The target is a homing endonuclease LAGLIDADG domain-containing protein from unclassified Nitrososphaerota.

Target sequence: MGAMAALAAEMDRREREDMTPMRLLVLLLGTMGEIKHKTRLQKYAFLADSQYSQSQDGSKTKDLVCRWKLHRCGPFSEYLDLCVREAMDARLVTASEIRANKSRHTTYRLTVRGNAEHRRLLQSRKRVSRSIRGLLARFQHDSSEAALAKLVAKTTLETNLPGPAHAAC

Starting nanobody, numbered sequentially: EVQLVESGGGLVQAGGSLRLFCAASGFDVRYYYMAWLRQAPGKRREWVALIKPNGRTYYAKSVKDRFTISRDNAKNTVSLQMNSLKPEDTAIYFCAKISPLATDYQFSWGQGTQVTVSS

Backbone model:
């Protein structure tokens, strides 16, 4: 208990970032209730990460917390994927597999423990929490897959991500 | 499954040196904070050394300049080089993986390795 508290305090001093991949993930799922498909999770995270960093003068790809790169079908973060796995291992997130029509997809949700983390985050990191929740509310007004894809494509061009030039689906 | 296995402990004379090893499996050490902690008989567990994903290191005041934490990404191991050992360094030493959560941290550690420094 004492050693863990002391080490956590040391880490907090060394990590001053308001936004982290784990905080983004918890805010996304806590705000939206659930996210269907890994690709939607990646897209919402990319938009939120990009929009949040735009509050900084001269925003750059290196300032994004999920370390995005351009993949064959758009931006992808291996770091976010690892973060999801960590959240599942820590019992913060569950993934359920649902077969719908001719496809399979994964639905991500916060657990009871994950929702408790979300509530604590809302209290301890109010500025980043308010920003991300506001952003997500705007995205939800435009909920179609096509509209989301268009916004992601536009944002991708604006961020100049590293990766294979002009790869396309 | 996350596993951490410490080794390299033993009996050593005061002023001597010892190197501890931590073999990690189930995760990639380069993406996490890794730490060494120790617990002396009848005492609270205390942190000793910390290494960040970017390679920067930090030490408790009691061991600074005597201990060095390092990481071998290719072997997925973390090490603690302990020099100028003192009897008060006698403890069980634990390797820890630290996973930041949204507002807290999750710690995983192994069973530890005993270091005994005789006077």
């Amino acid at each position: 208990m004492g050693a863990m508290a002391a080490l956590a305090a040391e880490m907090d001093r060394r990590e001053r970032e308001d936004m982290t991949p784990m905080r983004l993930l918890v805010l996304l799922l806590g705000t939206m209730g659930e996210i269907k498909h890994k690709t939607r999770l990646q897209k919402y995270a990319f938009l939120a990460d990009s929009q949040y960093s735009q509050s900084q003068d001269g925003s750059k790809t290196k300032d994004l917390v999920c370390r995005w790169k351009l993949h064959r079908c758009g931006p992808f973060s291996e770091y976010l994927d690892l973060c999801v796995r960590e959240a599942m291992d820590a019992r913060l997130v569950t993934a359920s597999e649902i077969r719908a029509n001719k496809s399979r997809h994964t639905t991500y949700r916060l657990t009871v423990r994950g929702n408790a983390e979300h509530r604590r985050l809302l209290q301890s990191r109010k500025r980043v929490s308010r920003s991300i929740r506001g952003l997500l509310a705007r995205f939800q007004h435009d909920s179609s897959e096509a509209a989301l894809a268009k916004l992601v494509a536009k944002t991708t061009l604006e961020t100049n991500l590293p990766g294979p030039a002009h790869a396309a689906c | 499954e996350v596993q951490l296995v410490e080794s390299g402990g033993g009996l050593v004379q005061a002023g001597g040196s010892l190197r501890l090893f931590c073999a990690a499996s189930g995760f990639d050490v380069r993406y996490y904070y890794m730490a060494w902690l120790r617990q002396a008989p009848g005492k609270r567990r205390e942190w000793v050394a910390l290494i960040k994903p970017n390679g920067r290191t930090y030490y408790a005041k009691s061991v600074k300049d005597r201990f060095t934490i390092s990481r071998d990404n290719a072997k997925n191991t973390v090490s603690l080089q302990m020099n100028s050992l003192k009897p008060e360094d006698t403890a069980i030493y634990f390797c820890a993986k630290i996973s930041p959560l949204a507002t807290d941290y999750q710690f995983s550690w192994g069973q530890g390795t005993q270091v005994t420094v005789s006077s």

All structures and changes in binding described here are computed predictions, and none has been confirmed by measurement.

Are the binder mutations Y58D and T103Y predicted to raise binding? They aren't; they lower it sharply, and the starting nanobody remains the current lead. Its Y58, in CDR2, rests against target R14, while T103, in CDR3, hydrogen-bonds to target E117 and nestles against R120 and L121. The mutant cannot be placed reliably. Tyrosine may be too bulky at 103, though either mutation could be responsible.

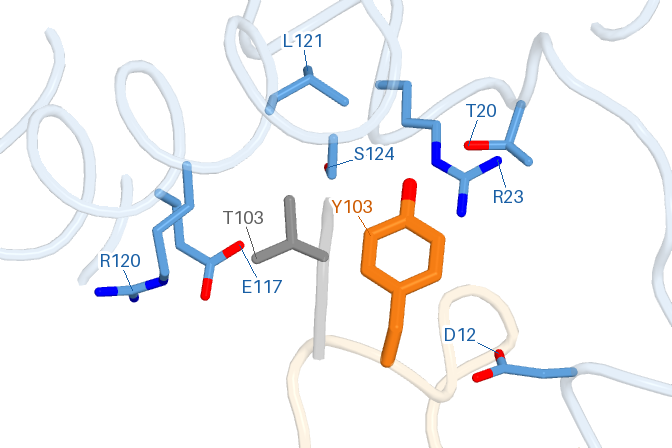
T103Y overlaid on the earlier pose, with the old side chain gray, the new one orange and target residues, including E117, R120 and L121, blue. Dashes in these pictures mark polar contacts in a single prediction; the text follows the consensus of the predictions, so the two can differ.

What do L101N and A102M do to the binder's predicted affinity? They lower it. In the current lead, CDR3's L101 touches target L92, and A102 lies against target V26 while its backbone hydrogen-bonds to R23. The new pose is uncertain, but asparagine could spoil a hydrophobic contact, and methionine could crowd the alanine's site.

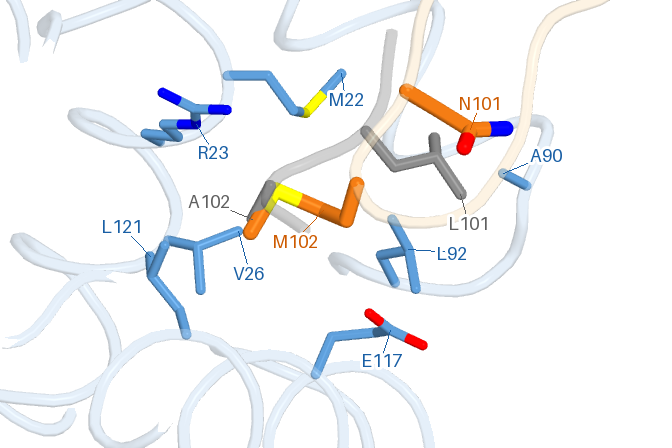
L101N and A102M near target R23, V26 and L92.

Suppose someone swaps in Q106Y. Is that a predicted upgrade for binding? No, more of a wash, so it is not kept. This CDR3 glutamine only grazes target A90, and tyrosine finds no lasting contact.

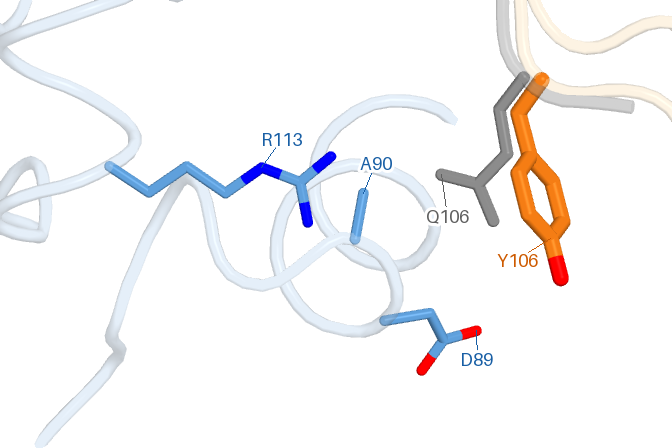
Q106Y with target D89, A90 and R113.

Do Y105S and F107R reduce the binder's modelled affinity? Yes, they reduce it. Both CDR3 rings cover a target helix: Y105 meets its A8, M11 and D12, hydrogen-bonding to the last, and F107 meets its M4 and L7. No dependable pose emerges, but a small polar residue and a charged one probably suit this largely nonpolar surface poorly.

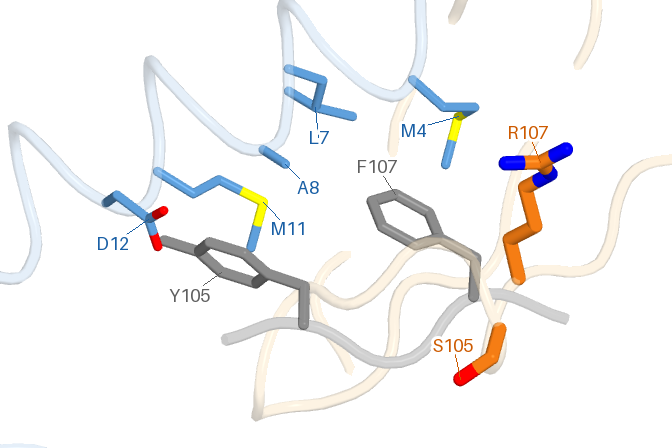
Y105S and F107R beside target M4, L7, A8, M11 and D12.

Are L50N and Y58N, both in CDR2, expected to raise binding? They aren't; binding is flat, and the current lead stands. The asparagines give up L50's contacts with target L7 and M11 and Y58's with target R14. Binder W47 and the backbone of Y59 now engage R14, which may compensate.

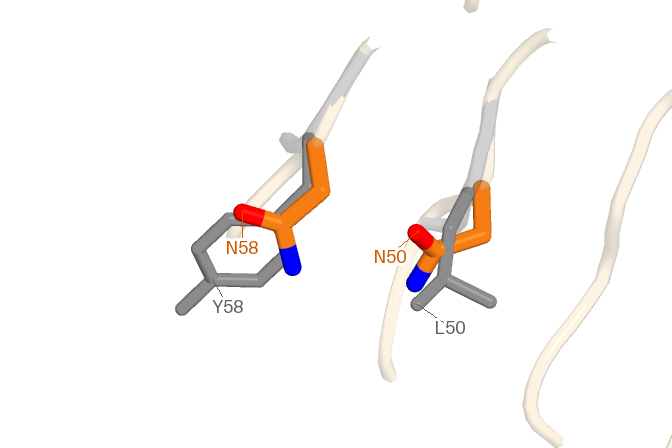
L50N and Y58N, with the old binder overlaid on the new pose and no target residue close enough to show.

What happens to computed affinity with Y33F and F107S? It falls steeply. In CDR1, Y33 contacts target M11 and hydrogen-bonds to E15. Phenylalanine lacks the hydroxyl for that bond, while serine at 107 removes the ring covering target M4 and L7. Both losses could matter, but the design yields no trustworthy pose.

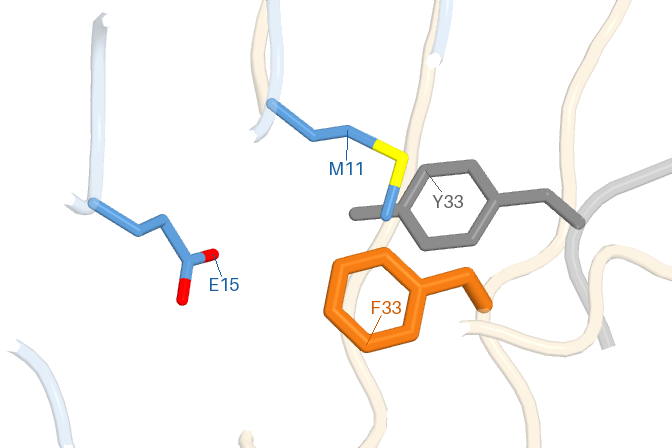
Y33F with target M11 and E15.

Would swapping in G55D be an upgrade for predicted binding? No, it makes little difference and is left behind. Neither glycine nor aspartate at this CDR2 position keeps in contact with the target.

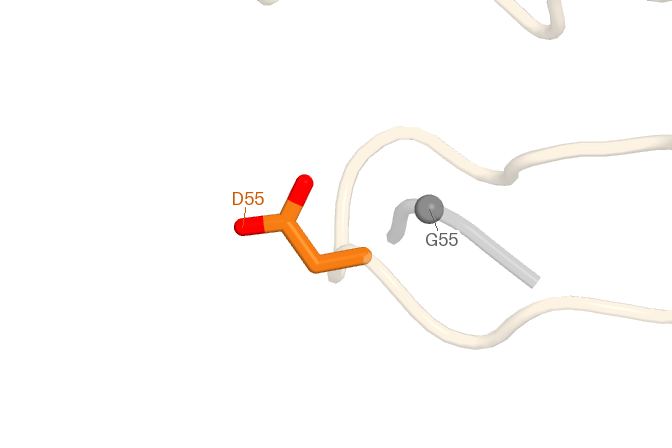
G55D, with no target residue near enough to draw.

Does S99G reduce predicted affinity? Yes, it does. The CDR3 serine hydrogen-bonds to target E86, and with glycine the pose becomes uncertain. Having no side chain here may leave a gap beside E86 or make the loop too flexible.

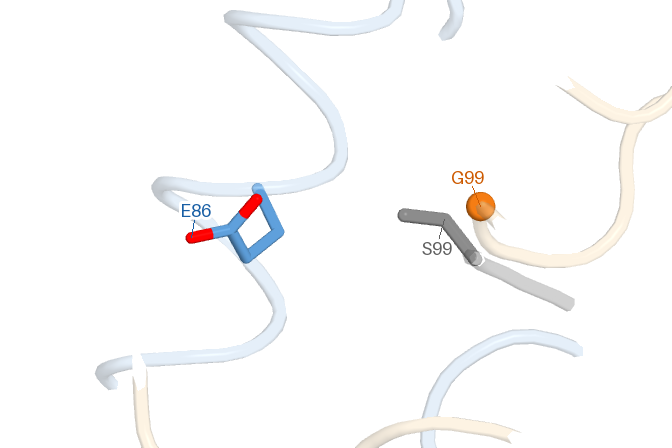
S99G beside target E86.

Do Y58M and T103G raise modelled binding? They don't; it stays level, and neither is kept. Glycine loses T103's hydrogen bonds to target E117 and most of its packing, while M58 reaches target E10 and M11 as well as R14. A gain may offset a loss, or position 103 may simply tolerate a smaller residue.

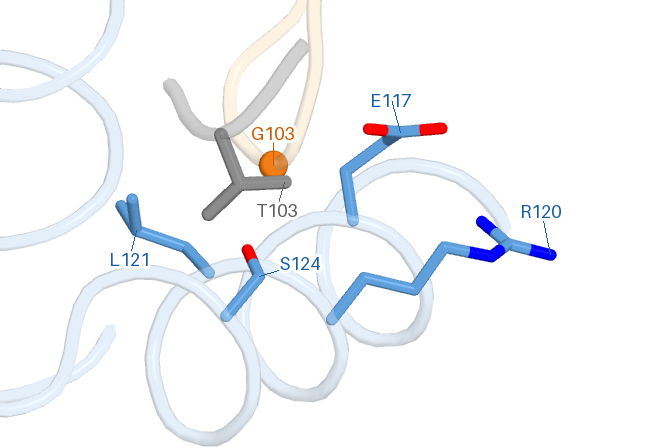
T103G with target E117, R120, L121 and S124.

What do Y32H and I98N do to expected affinity? They lower it. CDR1's Y32 hydrogen-bonds to target E86, and CDR3's I98 sits against target L7 and M11. The new contacts are unresolved, but histidine may fall short of E86, and asparagine is a poor chemical match for that hydrophobic pair.

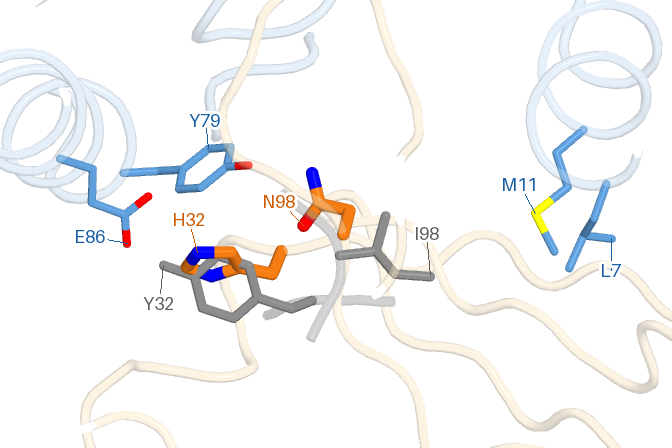
Y32H and I98N with target L7, M11, Y79 and E86.

Suppose A102K and Y105K go in together. Is that a predicted upgrade? No, a downgrade, with no convincing pose. Long, charged side chains replace the alanine beside target V26 and the ring over target A8 and M11. Burying those charges is plausibly costly, even with acidic target residues nearby.

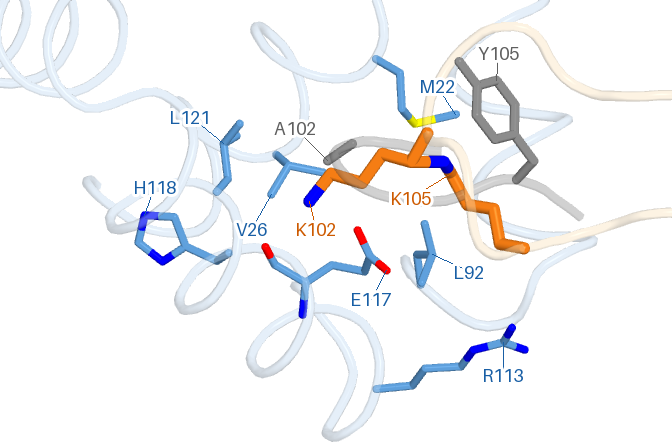
A102K and Y105K overlaid on the earlier pose, with target residues including V26, E117 and L121.

Do L101V and T103W reduce computed affinity? Yes, they reduce it. Valine shortens the side chain that reaches target L92, and tryptophan may not fit where threonine tucks against target E117, R120 and L121. Without a reliable pose, both explanations are tentative.

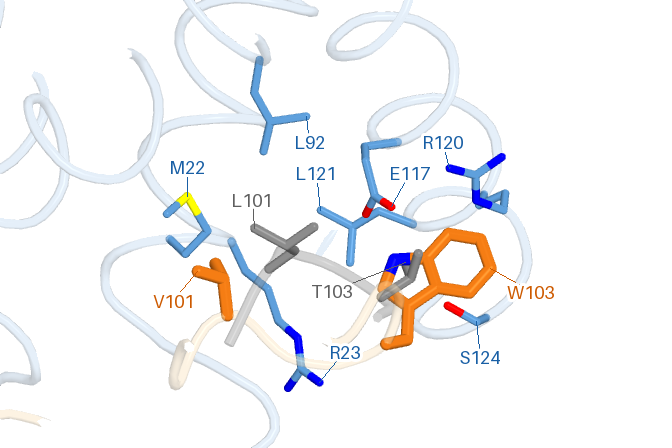
L101V and T103W overlaid on the earlier pose, near target L92, E117, R120 and L121.

Are T103Q and Y105M predicted to raise binding? They aren't; they lower it greatly, and the binder's placement is unclear. Glutamine may be too long to copy threonine's bonding to target E117, while methionine lacks both the ring that covers target M11 and the hydroxyl available to D12.

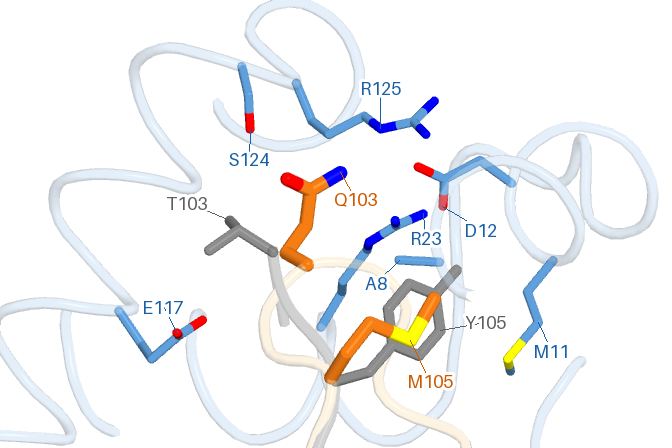
T103Q and Y105M overlaid on the earlier pose, near target A8, M11, D12 and E117.

What do R30E and D104S do to predicted affinity? They raise it greatly, and this design becomes the current lead. In CDR1, R30 has no stable partner, whereas E30 forms a salt bridge and a backbone hydrogen bond with R67 in a target loop. CDR3 position 104 only brushes target E117 either way. Elsewhere, binder Y32, K52 and A102 gain packing, while S99 and Y105 lose their hydrogen bonds to target E86 and D12. The new charge pairing is the likelier cause, although neither mutation is tested alone.

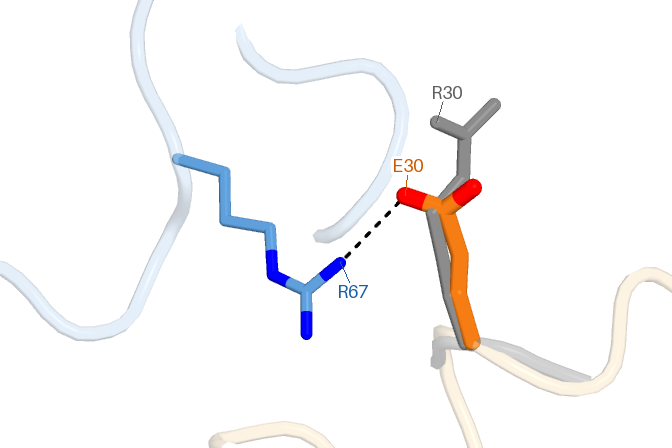
R30E and target R67, with the old binder overlaid on the new pose.

Would adding Y58L be an upgrade for modelled binding? No, it is about even, so the current lead keeps its tyrosine. Leucine also leans on target R14, suggesting that this contact does not need a ring.

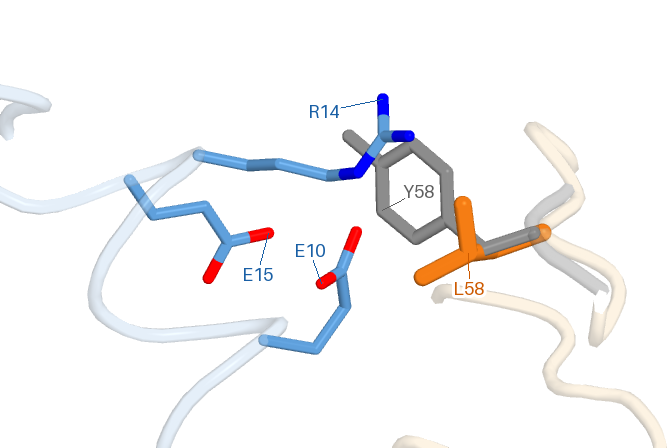
Y58L with target E10, R14 and E15.

Does Y58L combined with S99V reduce expected affinity? No, it raises it, and both mutations join the current lead. L58 retains the contact with target R14, while V99 presses against target E86, which serine by now only skims. Binder Y105 gains a hydrogen bond to target E15, though some packing elsewhere is lost. Since Y58L alone is neutral, valine appears to make the difference, perhaps by filling space or stiffening the loop, which also fits the setback with glycine.

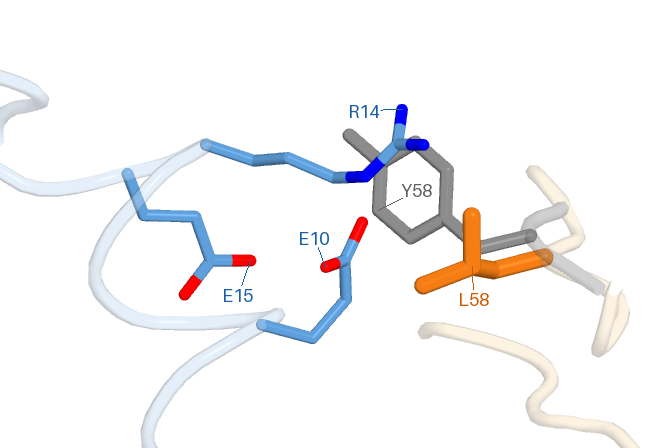
Y58L in the double mutant, with target E10, R14 and E15.

Is P100V predicted to raise binding? It isn't; binding holds steady, and proline stays. Either residue at this CDR3 position scarcely reaches target M22. Binder L50, L101 and Y105 each lose a contact, so the contacts do not readily explain the even result.

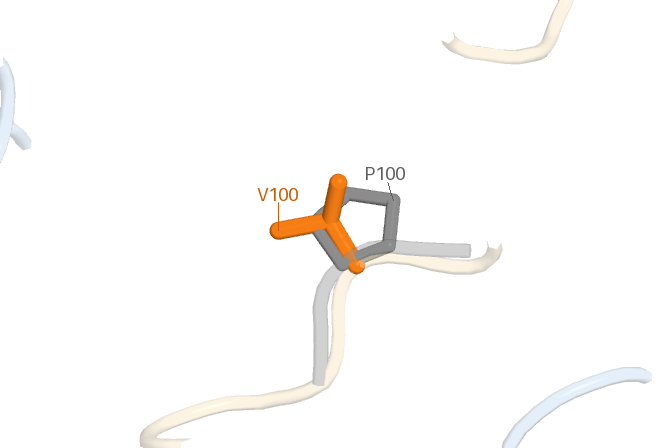
P100V, with no target residue close enough to appear.

What does P53T do to computed affinity? It raises it, and the mutation is kept. In CDR2, proline already lies against target Y79 and makes a backbone hydrogen bond to target R67. Threonine preserves both and adds a hydrogen bond to Y79, a likely source of the gain. Binder Y32 also regains target L82, while W47 loses target E10.

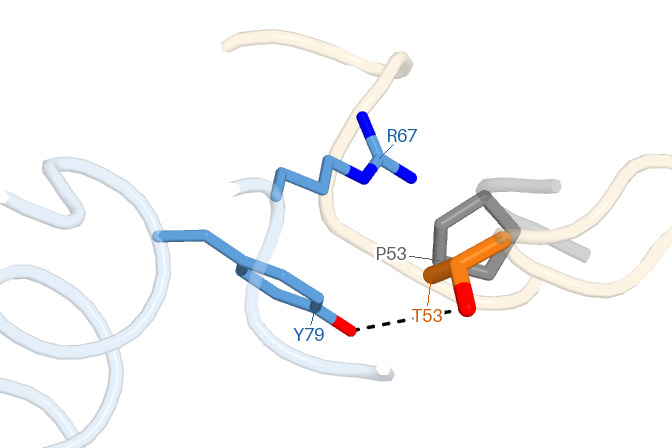
P53T with target R67 and Y79.

Which design is best overall? The one carrying R30E, P53T, Y58L, S99V and D104S, which has a confidently modelled interface and is predicted to bind far better than the starting nanobody.

Final sequence: EVQLVESGGGLVQAGGSLRLFCAASGFDVEYYYMAWLRQAPGKRREWVALIKTNGRTLYAKSVKDRFTISRDNAKNTVSLQMNSLKPEDTAIYFCAKIVPLATSYQFSWGQGTQVTVSS

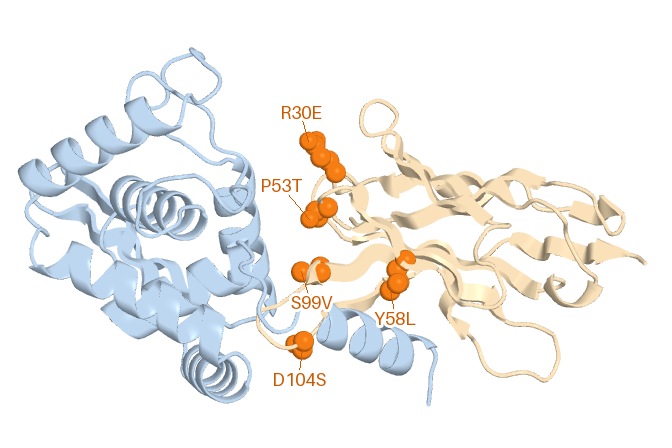
The final complex, with the target pale blue, the binder pale orange and the mutated side chains as orange spheres.

What does this target want from a binder? The predictions favor hydrophobic cover for the helix bearing target M4, L7 and M11, supplied by binder W47, I98, Y105 and F107, with Y33 and K52 as polar partners for target E15. They favor an acidic residue at binder position 30 facing target R67, a threonine at 53 bonding to target Y79, and binder Y32 and V99 against target E86. Compact residues at binder 102 and 103 suit the space around target V26, E117 and L121, while binder 55, 58, 100 and 106 appear more forgiving.

The predictions disfavor glycine at binder 99. Less certainly, because those mutations come in pairs, they also argue against larger side chains at 102 or 103, polar or charged replacements at 98 and 107, and giving up the ring at 105.